# Case Study: A Nanobody Against the Transcriptional Regulator YbaQ

The target is the putative HTH-type transcriptional regulator YbaQ, a bacterial protein: MSETDTRVSHPGLILKASFMDPLGISINRLARLIHVPPNRISAIVNGKRAITADTALRLERFFGIAAKNWMHLQADYDLDVERRESWLKIAASITPGNKKA

The starting binder is a nanobody, numbered sequentially from its first residue: QVQLVQSGGGLVQAGGSLRLSCAASVRLSRLSEMGWYRQAPGKQRELVADIYISGFTYYADSGKGRFTISRDNAKNTVYLQMNRLKPEDTAVYYCHARILFDADGEAWGQGTQVTVSS

This is the structural model for those sequences.
Amino acid sequence: MSETDTRVSHPGLILKASFMDPLGISINRLARLIHVPPNRISAIVNGKRAITADTALRLERFFGIAAKNWMHLQADYDLDVERRESWLKIAASITPGNKKA
Amino acid sequence: QVQLVQSGGGLVQAGGSLRLSCAASVRLSRLSEMGWYRQAPGKQRELVADIYISGFTYYADSGKGRFTISRDNAKNTVYLQMNRLKPEDTAVYYCHARILFDADGEAWGQGTQVTVSS
């Protein structure tokens, strides 16, 4: 069984590549259309800022893609990053519940 | 109104494969996303796979590595190839689409039973 995708893409990359670029929508234009600061969109598409529920709803209103899809993409990304960065520390410091006295 | 007509499905033994098809009544370029949900008895409908207008694909964990979503723009059709099927994949599968630039615009197919016997 192949696990060819070892990293989950930041949802901002998907926003840029799947919606903005094909539709010719710039960072500044999207920000104006959904009423957020341009630096929010810039940070999102560069992978420096999460898509929050507020942003997801604004994206749903404008593009028509379900807000829940943005939240799923963000959650998958957040877990992938945290597992890679912190799992060994987390696991070493917490006793599984089936072993507690 | 966008109409989605599904085909495929049926009974298959574990380890087998099925391909689901979904034809849209409009060009796929008018849809922001198209994909597949499933609902097993007693469970909530859950996302299985999605393909965006750009061709980018998303897969839920349940089918990741086994399922492949693809499209044929000339036929306005999206496909879900399901390999190495397990009994837990048994569900009614629904094609779903959302309309580009229309937050209230979505469509569902009629549903197709997939049954995986052990």

Every structure and every verdict on binding below comes from computation; none has been measured at the bench.

## 1. I53->T

The substitution I53->T, in the second CDR loop of the binder, appears inconsequential for binding, as far as the prediction can tell. It exchanges a branched hydrophobic side chain for a smaller one carrying a hydroxyl. Neither the starting design nor the variant settles into a trustworthy predicted placement on the target, so no contacts are available to explain the tie. The starting design remains the baseline, with I53 in place.

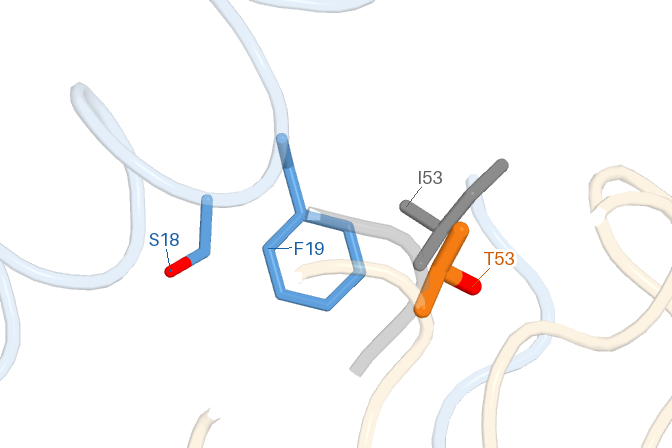
Close-up of I53->T on the binder, with the old side chain in gray, the new one in orange, and target residues S18 and F19 in blue. In every panel, a dashed line is a polar contact in that particular model; the text goes by what most predictions agree on, which may be fewer bonds.

## 2. R98->L

The next variant changes R98, in the binder's third CDR loop, to leucine. The predicted consequence of R98->L for complex formation is a loss. The substitution removes a long, positively charged side chain and leaves a shorter, hydrophobic one. Since the model places neither version reliably, the contacts cannot say what the arginine was contributing. R98 is kept, and the baseline is still the starting design.

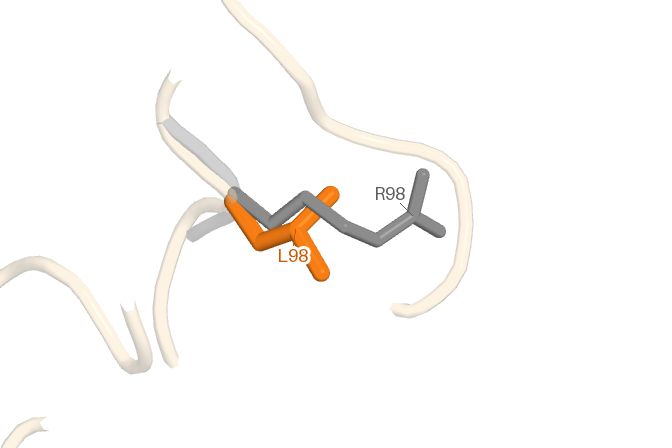
Close-up of R98->L, with the old binder laid onto the new pose; no target residue is close enough to be drawn.

## 3. Y58->I

Per the model, Y58->I probably boosts affinity for the target. Position 58 lies at the far end of the second CDR loop, and the substitution trades a large aromatic ring with a hydroxyl for a compact aliphatic group. The starting design has no dependable pose, and I58 itself shows no lasting contact with the target. The gain is therefore plain in the ranking but unexplained by the contacts. I58 is carried forward into a new baseline.

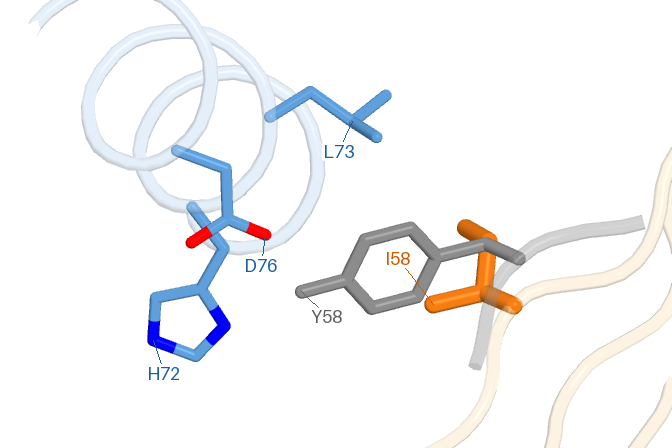
Close-up of Y58->I, with target residues H72, L73 and D76.

## 4. S54->Q

Variant S54->Q, in the second CDR loop, has its predicted affinity sharply decreased relative to the baseline. In the baseline, the binder's S54 hydrogen-bonds to the target's S18 and sits against it. With glutamine, the model no longer finds a reliable pose. Glutamine is also polar, so polarity alone is evidently not enough; its greater length may be what this close contact cannot accommodate. S54 stays, and the baseline is unchanged.

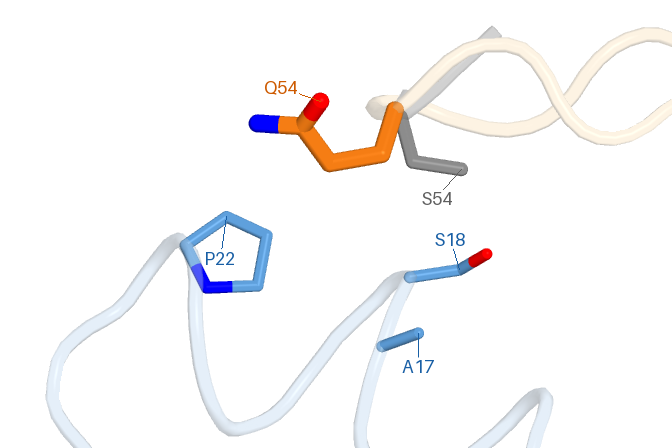
Close-up of S54->Q, with target residues A17, S18 and P22.

## 5. I53->T

The substitution from the first variant is now made on the baseline that carries I58. If I53->T were made here, binding to the target would probably be compromised. In this baseline, the binder's I53 rests against the target's F19, a hydrophobic contact. In the variant, the confident placement disappears. Threonine is smaller and more polar, so it probably offers F19 a poorer partner. The baseline keeps I53.

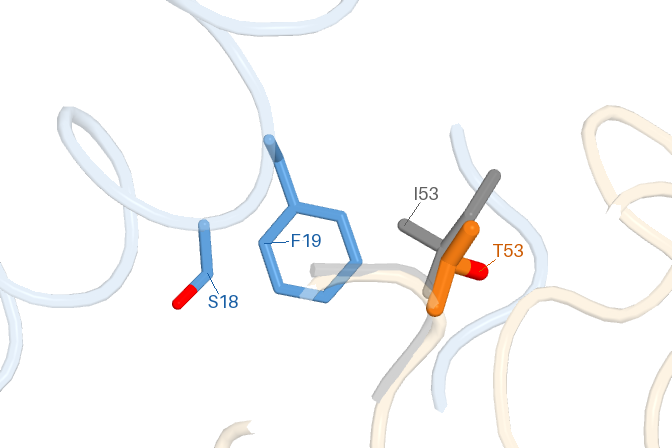
Close-up of I53->T on the I58 baseline, with target residues S18 and F19.

## 6. F101->R

Predicted binding of the target after F101->R deteriorates severely. F101, in the binder's third CDR loop, lies among the target's L23, F62 and F63, and its backbone hydrogen-bonds with the backbone of F63. Arginine leaves the model without a dependable pose. A likely reason is that a charged side chain is poorly suited to such a hydrophobic cluster. F101 is retained, and the baseline does not move.

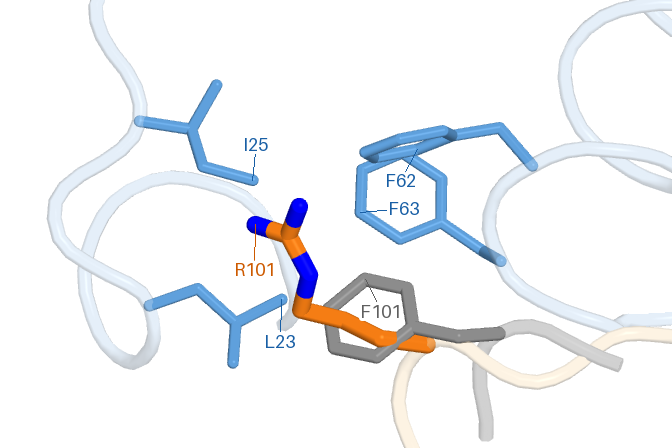
Close-up of F101->R, with target residues L23, I25, F62 and F63.

## 7. I53->F

The substitution I53->F appears beneficial to binding in the prediction. The baseline's I53 touches only F19 of the target, whereas F53 reaches F19, P22 and L23 together. The larger aromatic side chain probably covers more of this hydrophobic helical surface than isoleucine can, which would also fit the poorer result with threonine on the same background. F53 joins I58 in the new baseline.

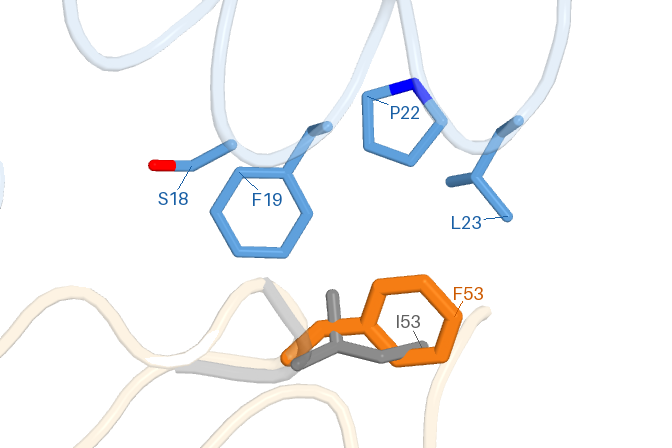
Close-up of I53->F, with target residues S18, F19, P22 and L23.

## 8. E33->L

For E33->L, in the binder's first CDR loop, the predicted consequence for complex formation is a loss. The baseline's E33 packs against the target's I65 and also hydrogen-bonds to the backbone of A66 and to N69. L33 keeps the contact with I65 but neither hydrogen bond, as expected of a side chain with no polar atoms. Nearby, the binder's S32 loses its hydrogen bond to the backbone of G64, while R98 gains one there but gives up its packing on G64 and I65. E33 stays in the baseline.

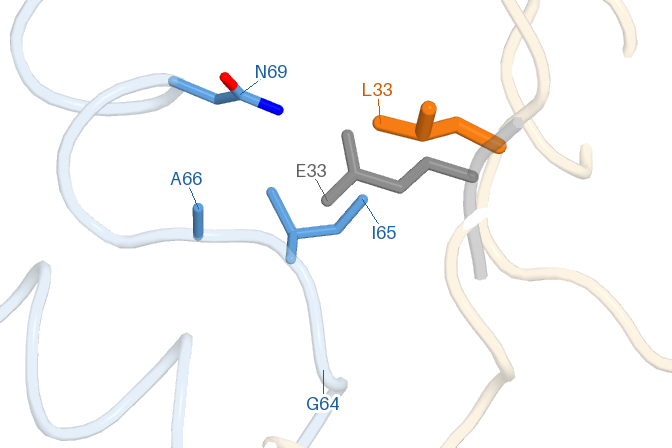
Close-up of E33->L, with target residues G64, I65, A66 and N69.

## 9. R98->I

Per the model, R98->I probably lowers affinity for the target. The baseline's R98 lies along the target loop formed by G64, I65 and A66; I98 touches only G64. Isoleucine is shorter and uncharged, and it probably cannot span the same stretch. Other contacts fall away too: the binder's E33 with I65, F53 with F19, and A103 with R61. The baseline keeps R98.

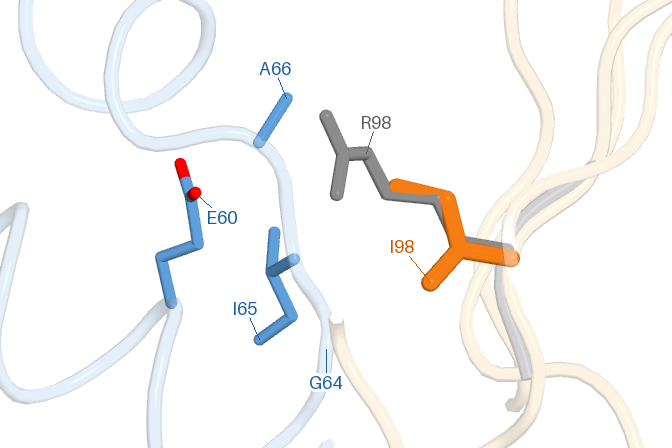
Close-up of R98->I, with target residues E60, G64, I65 and A66.

## 10. D102->N

Variant D102->N, in the third CDR loop, has a predicted affinity matched to the baseline. The substitution removes a negative charge while keeping a similar size and shape. D102 makes only marginal contact with the target's F63 and G64, and N102 is just as peripheral, grazing F62 as well. With so little at stake in either version, the charge probably matters little here. D102 is kept, and the baseline stands.

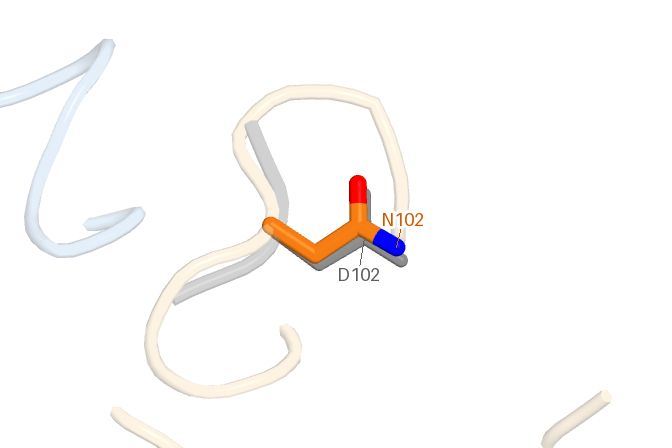
Close-up of D102->N; no target residue is close enough to be drawn.

## 11. D102->G

If D102->G were made, predicted binding to the target would probably be untouched. Glycine removes the side chain altogether, and the faint contacts with the target's F63 and G64 go with it. The loss costs nothing visible in the ranking, which suggests that the side chain at this position contributes little to the predicted interface. The baseline retains D102.

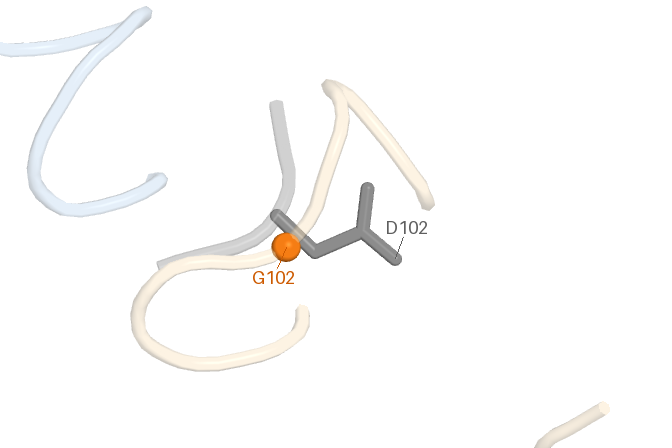
Close-up of D102->G; no target residue is close enough to be drawn.

## 12. F101->L

Predicted binding of the target after F101->L deteriorates. The baseline's F101 packs against the target's L23, I25, F62 and F63. L101 holds on to F62 and F63 and preserves the backbone hydrogen bond with F63, but no longer reaches L23 or I25. Leucine is hydrophobic too, so the shortfall is probably one of size and aromatic surface. F101 remains in the baseline.

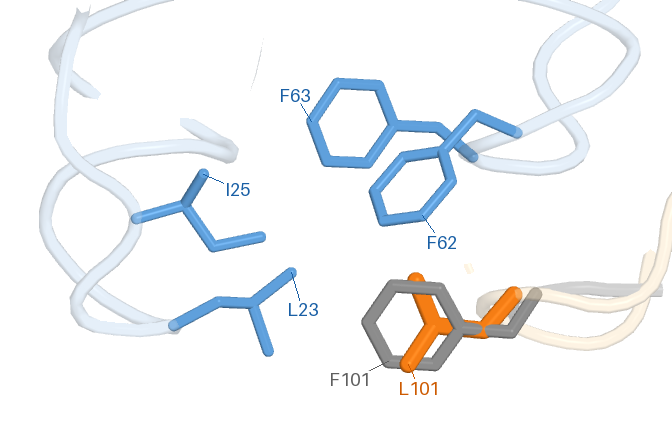
Close-up of F101->L, with target residues L23, I25, F62 and F63.

## 13. F101->W

The substitution F101->W appears detrimental to binding in the prediction. W101 keeps every contact that F101 makes with the target, including the backbone hydrogen bond with F63. The recorded change lies elsewhere: the binder's F53 loses its contact with the target's F19. Tryptophan's extra bulk may disturb the neighboring fit, though the contacts only hint at this. The baseline continues with F101.

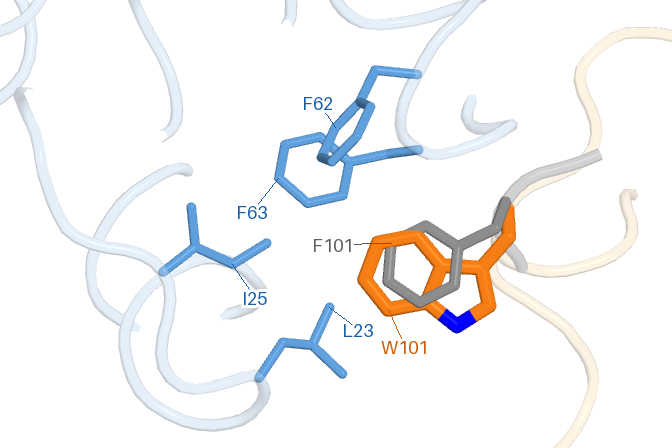
Close-up of F101->W, with target residues L23, I25, F62 and F63.

## 14. A103->R

For A103->R, near the end of the third CDR loop, the predicted consequence for complex formation is a large loss. The baseline's small A103 packs against the target's R61. With arginine in its place, the model finds no reliable pose. The substitution sets a second positive charge beside R61 and adds considerable bulk, and either could plausibly be responsible. A103 is kept.

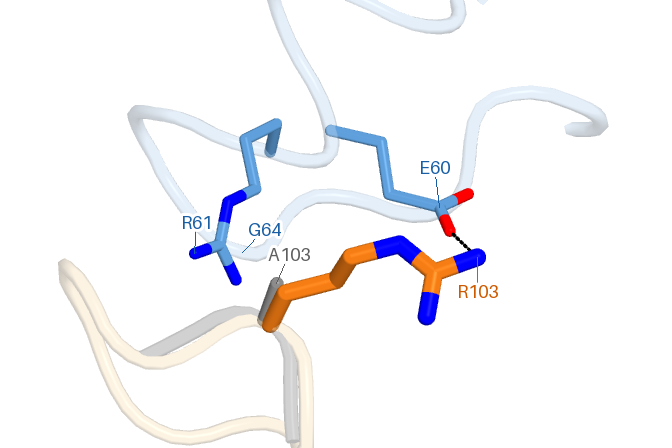
Close-up of A103->R, with target residues E60, R61 and G64.

## 15. S54->L

Per the model, S54->L probably lowers affinity for the target. The baseline's S54 hydrogen-bonds to and packs against the target's S18. L54 loses both contacts and touches P22 instead, while the binder's Y52 gains a contact with N69. Leucine's side chain cannot hydrogen-bond, so the new hydrophobic contact probably fails to make up for the lost polar one. S54 stays in the baseline.

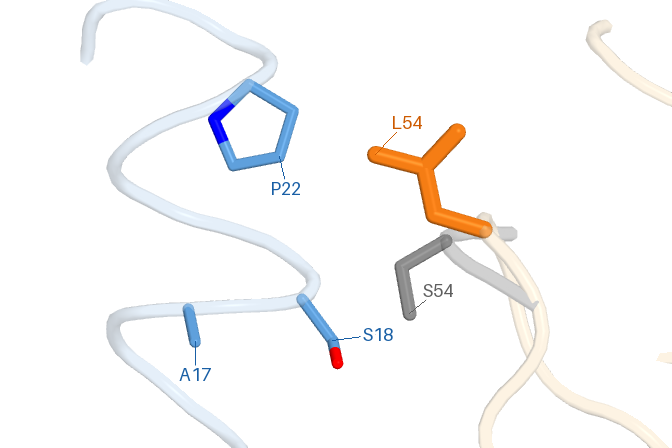
Close-up of S54->L, with target residues A17, S18 and P22.

## 16. F101->H

Variant F101->H has its predicted affinity strongly decreased relative to the baseline. F101 is surrounded by the target's L23, I25, F62 and F63; once histidine replaces it, no dependable pose remains. Histidine is aromatic, but its ring is smaller and more polar, which probably makes it a weak match for these hydrophobic neighbors. The baseline keeps F101.

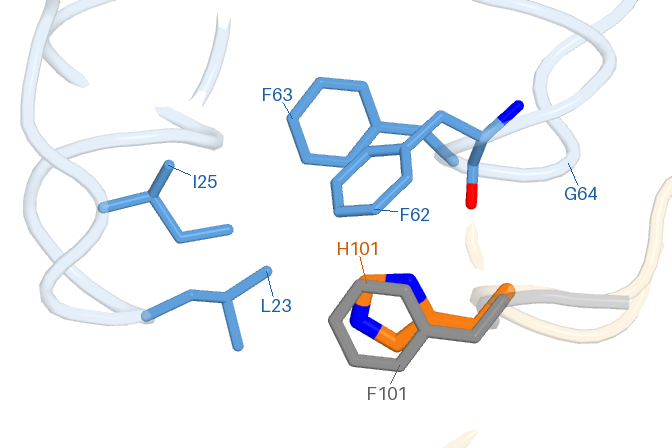
Close-up of F101->H, with target residues L23, I25, F62, F63 and G64.

## 17. I58->Y

This variant restores the starting residue at position 58, now alongside F53. If I58->Y were made, predicted binding to the target would probably be improved. I58 packs against the target's L73; Y58 keeps that contact and adds a hydrogen bond to D76, which isoleucine's side chain cannot form. The binder's S32 loses its hydrogen bond to the backbone of G64, apparently a tolerable cost. Y58 replaces I58, so the new baseline is the starting design plus F53.

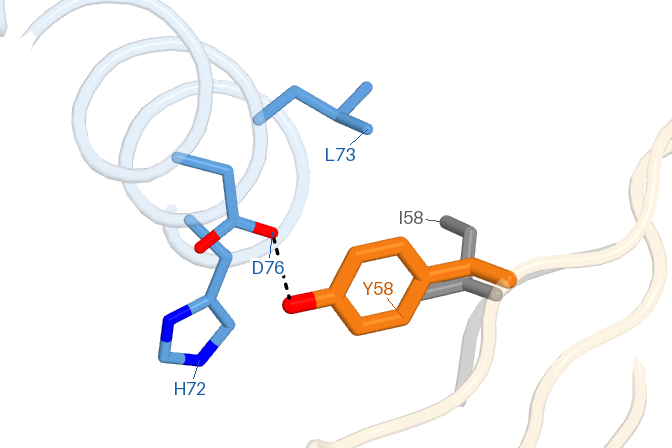
Close-up of I58->Y, with target residues H72, L73 and D76.

## 18. S32->G

Predicted binding of the target after S32->G, in the first CDR loop, deteriorates severely. S32 packs against the target's I65, and glycine, lacking a side chain, scarcely reaches it. The binder's Y52 also loses contact with I14, I65 and L73. Y58 now packs on the target's D76, but the binder's D61 comes close to that same residue, placing two negative charges near each other. The loss probably reflects this wider disturbance as much as the missing side chain. S32 is retained.

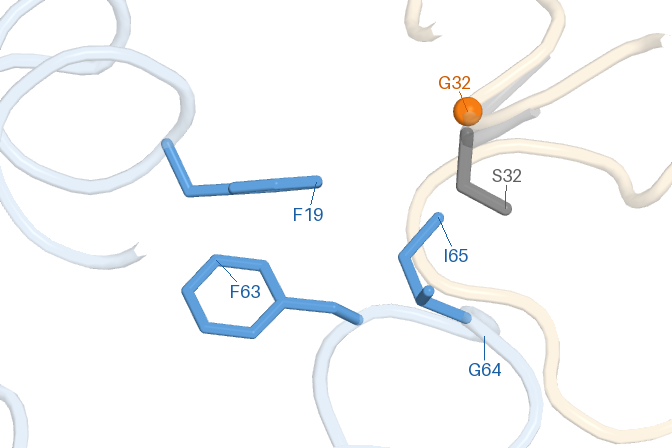
Close-up of S32->G, with target residues F19, F63, G64 and I65.

## 19. F56->Y

The substitution F56->Y, in the second CDR loop, appears beneficial to binding in the prediction. F56 packs against the target's I14 and L73. Y56 keeps I14 but releases L73, while the binder's Y58 gains a contact with H72. The added hydroxyl makes no recorded hydrogen bond to the target, so this exchange of contacts only partly accounts for the gain. Y56 is carried forward.

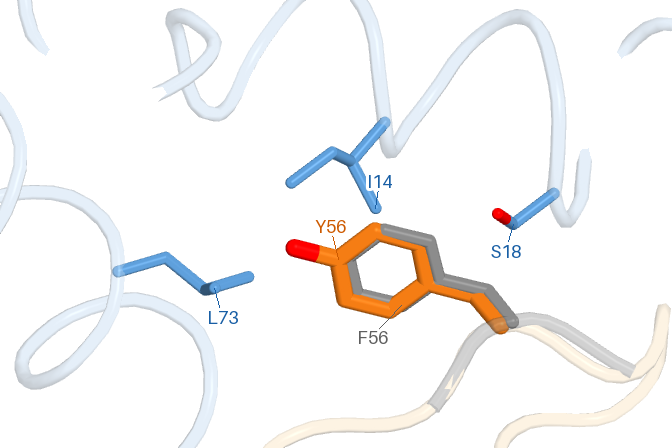
Close-up of F56->Y, with target residues I14, S18 and L73.

## The final design

The best design overall is this last variant, which differs from the starting binder by I53->F and F56->Y and ranks far better in the predictions. Its modelled interface carries moderate confidence: QVQLVQSGGGLVQAGGSLRLSCAASVRLSRLSEMGWYRQAPGKQRELVADIYFSGYTYYADSGKGRFTISRDNAKNTVYLQMNRLKPEDTAVYYCHARILFDADGEAWGQGTQVTVSS

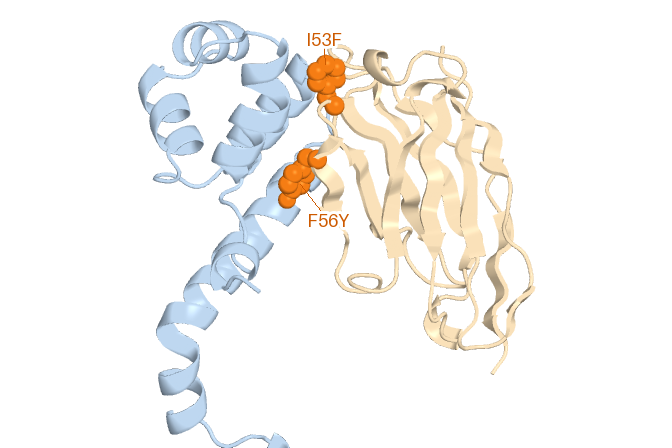
The whole final complex, with the target in pale blue, the binder in pale orange, and the side chains that differ from the start shown as orange spheres.

## What this target wants from a binder

The predictions favor a binder that joins hydrophobic contacts to a few well-placed polar ones. At position 101, phenylalanine suits the target's L23, F62 and F63 best among the residues tried: leucine and tryptophan weaken the prediction, while arginine and histidine damage it badly. At position 53, phenylalanine covers F19, P22 and L23 better than isoleucine; threonine is worse once a confident pose exists.

Polar positions need equal care. Position 54 favors a small serine beside S18, not glutamine or leucine. Position 33 favors glutamate, which can reach N69 and the backbone of A66, and position 32 favors serine over glycine beside I65. Position 98 favors arginine over leucine or isoleucine; in the final model it spans G64 to A66 and forms a salt bridge with E60.

Other lessons are more conditional. Tyrosine at 58 is favored alongside F53, where it can bond to D76, yet isoleucine ranks better in the original background. Tyrosine at 56 is favored over phenylalanine for reasons the contacts leave partly open. Position 102 tolerates asparagine or glycine, so it offers little leverage. At 103, small alanine is preferred, and arginine beside the target's R61 is best avoided. The binder's D50, Y52 and L100 also touch the target in the final model, but no substitution tests them, so their importance remains an open question.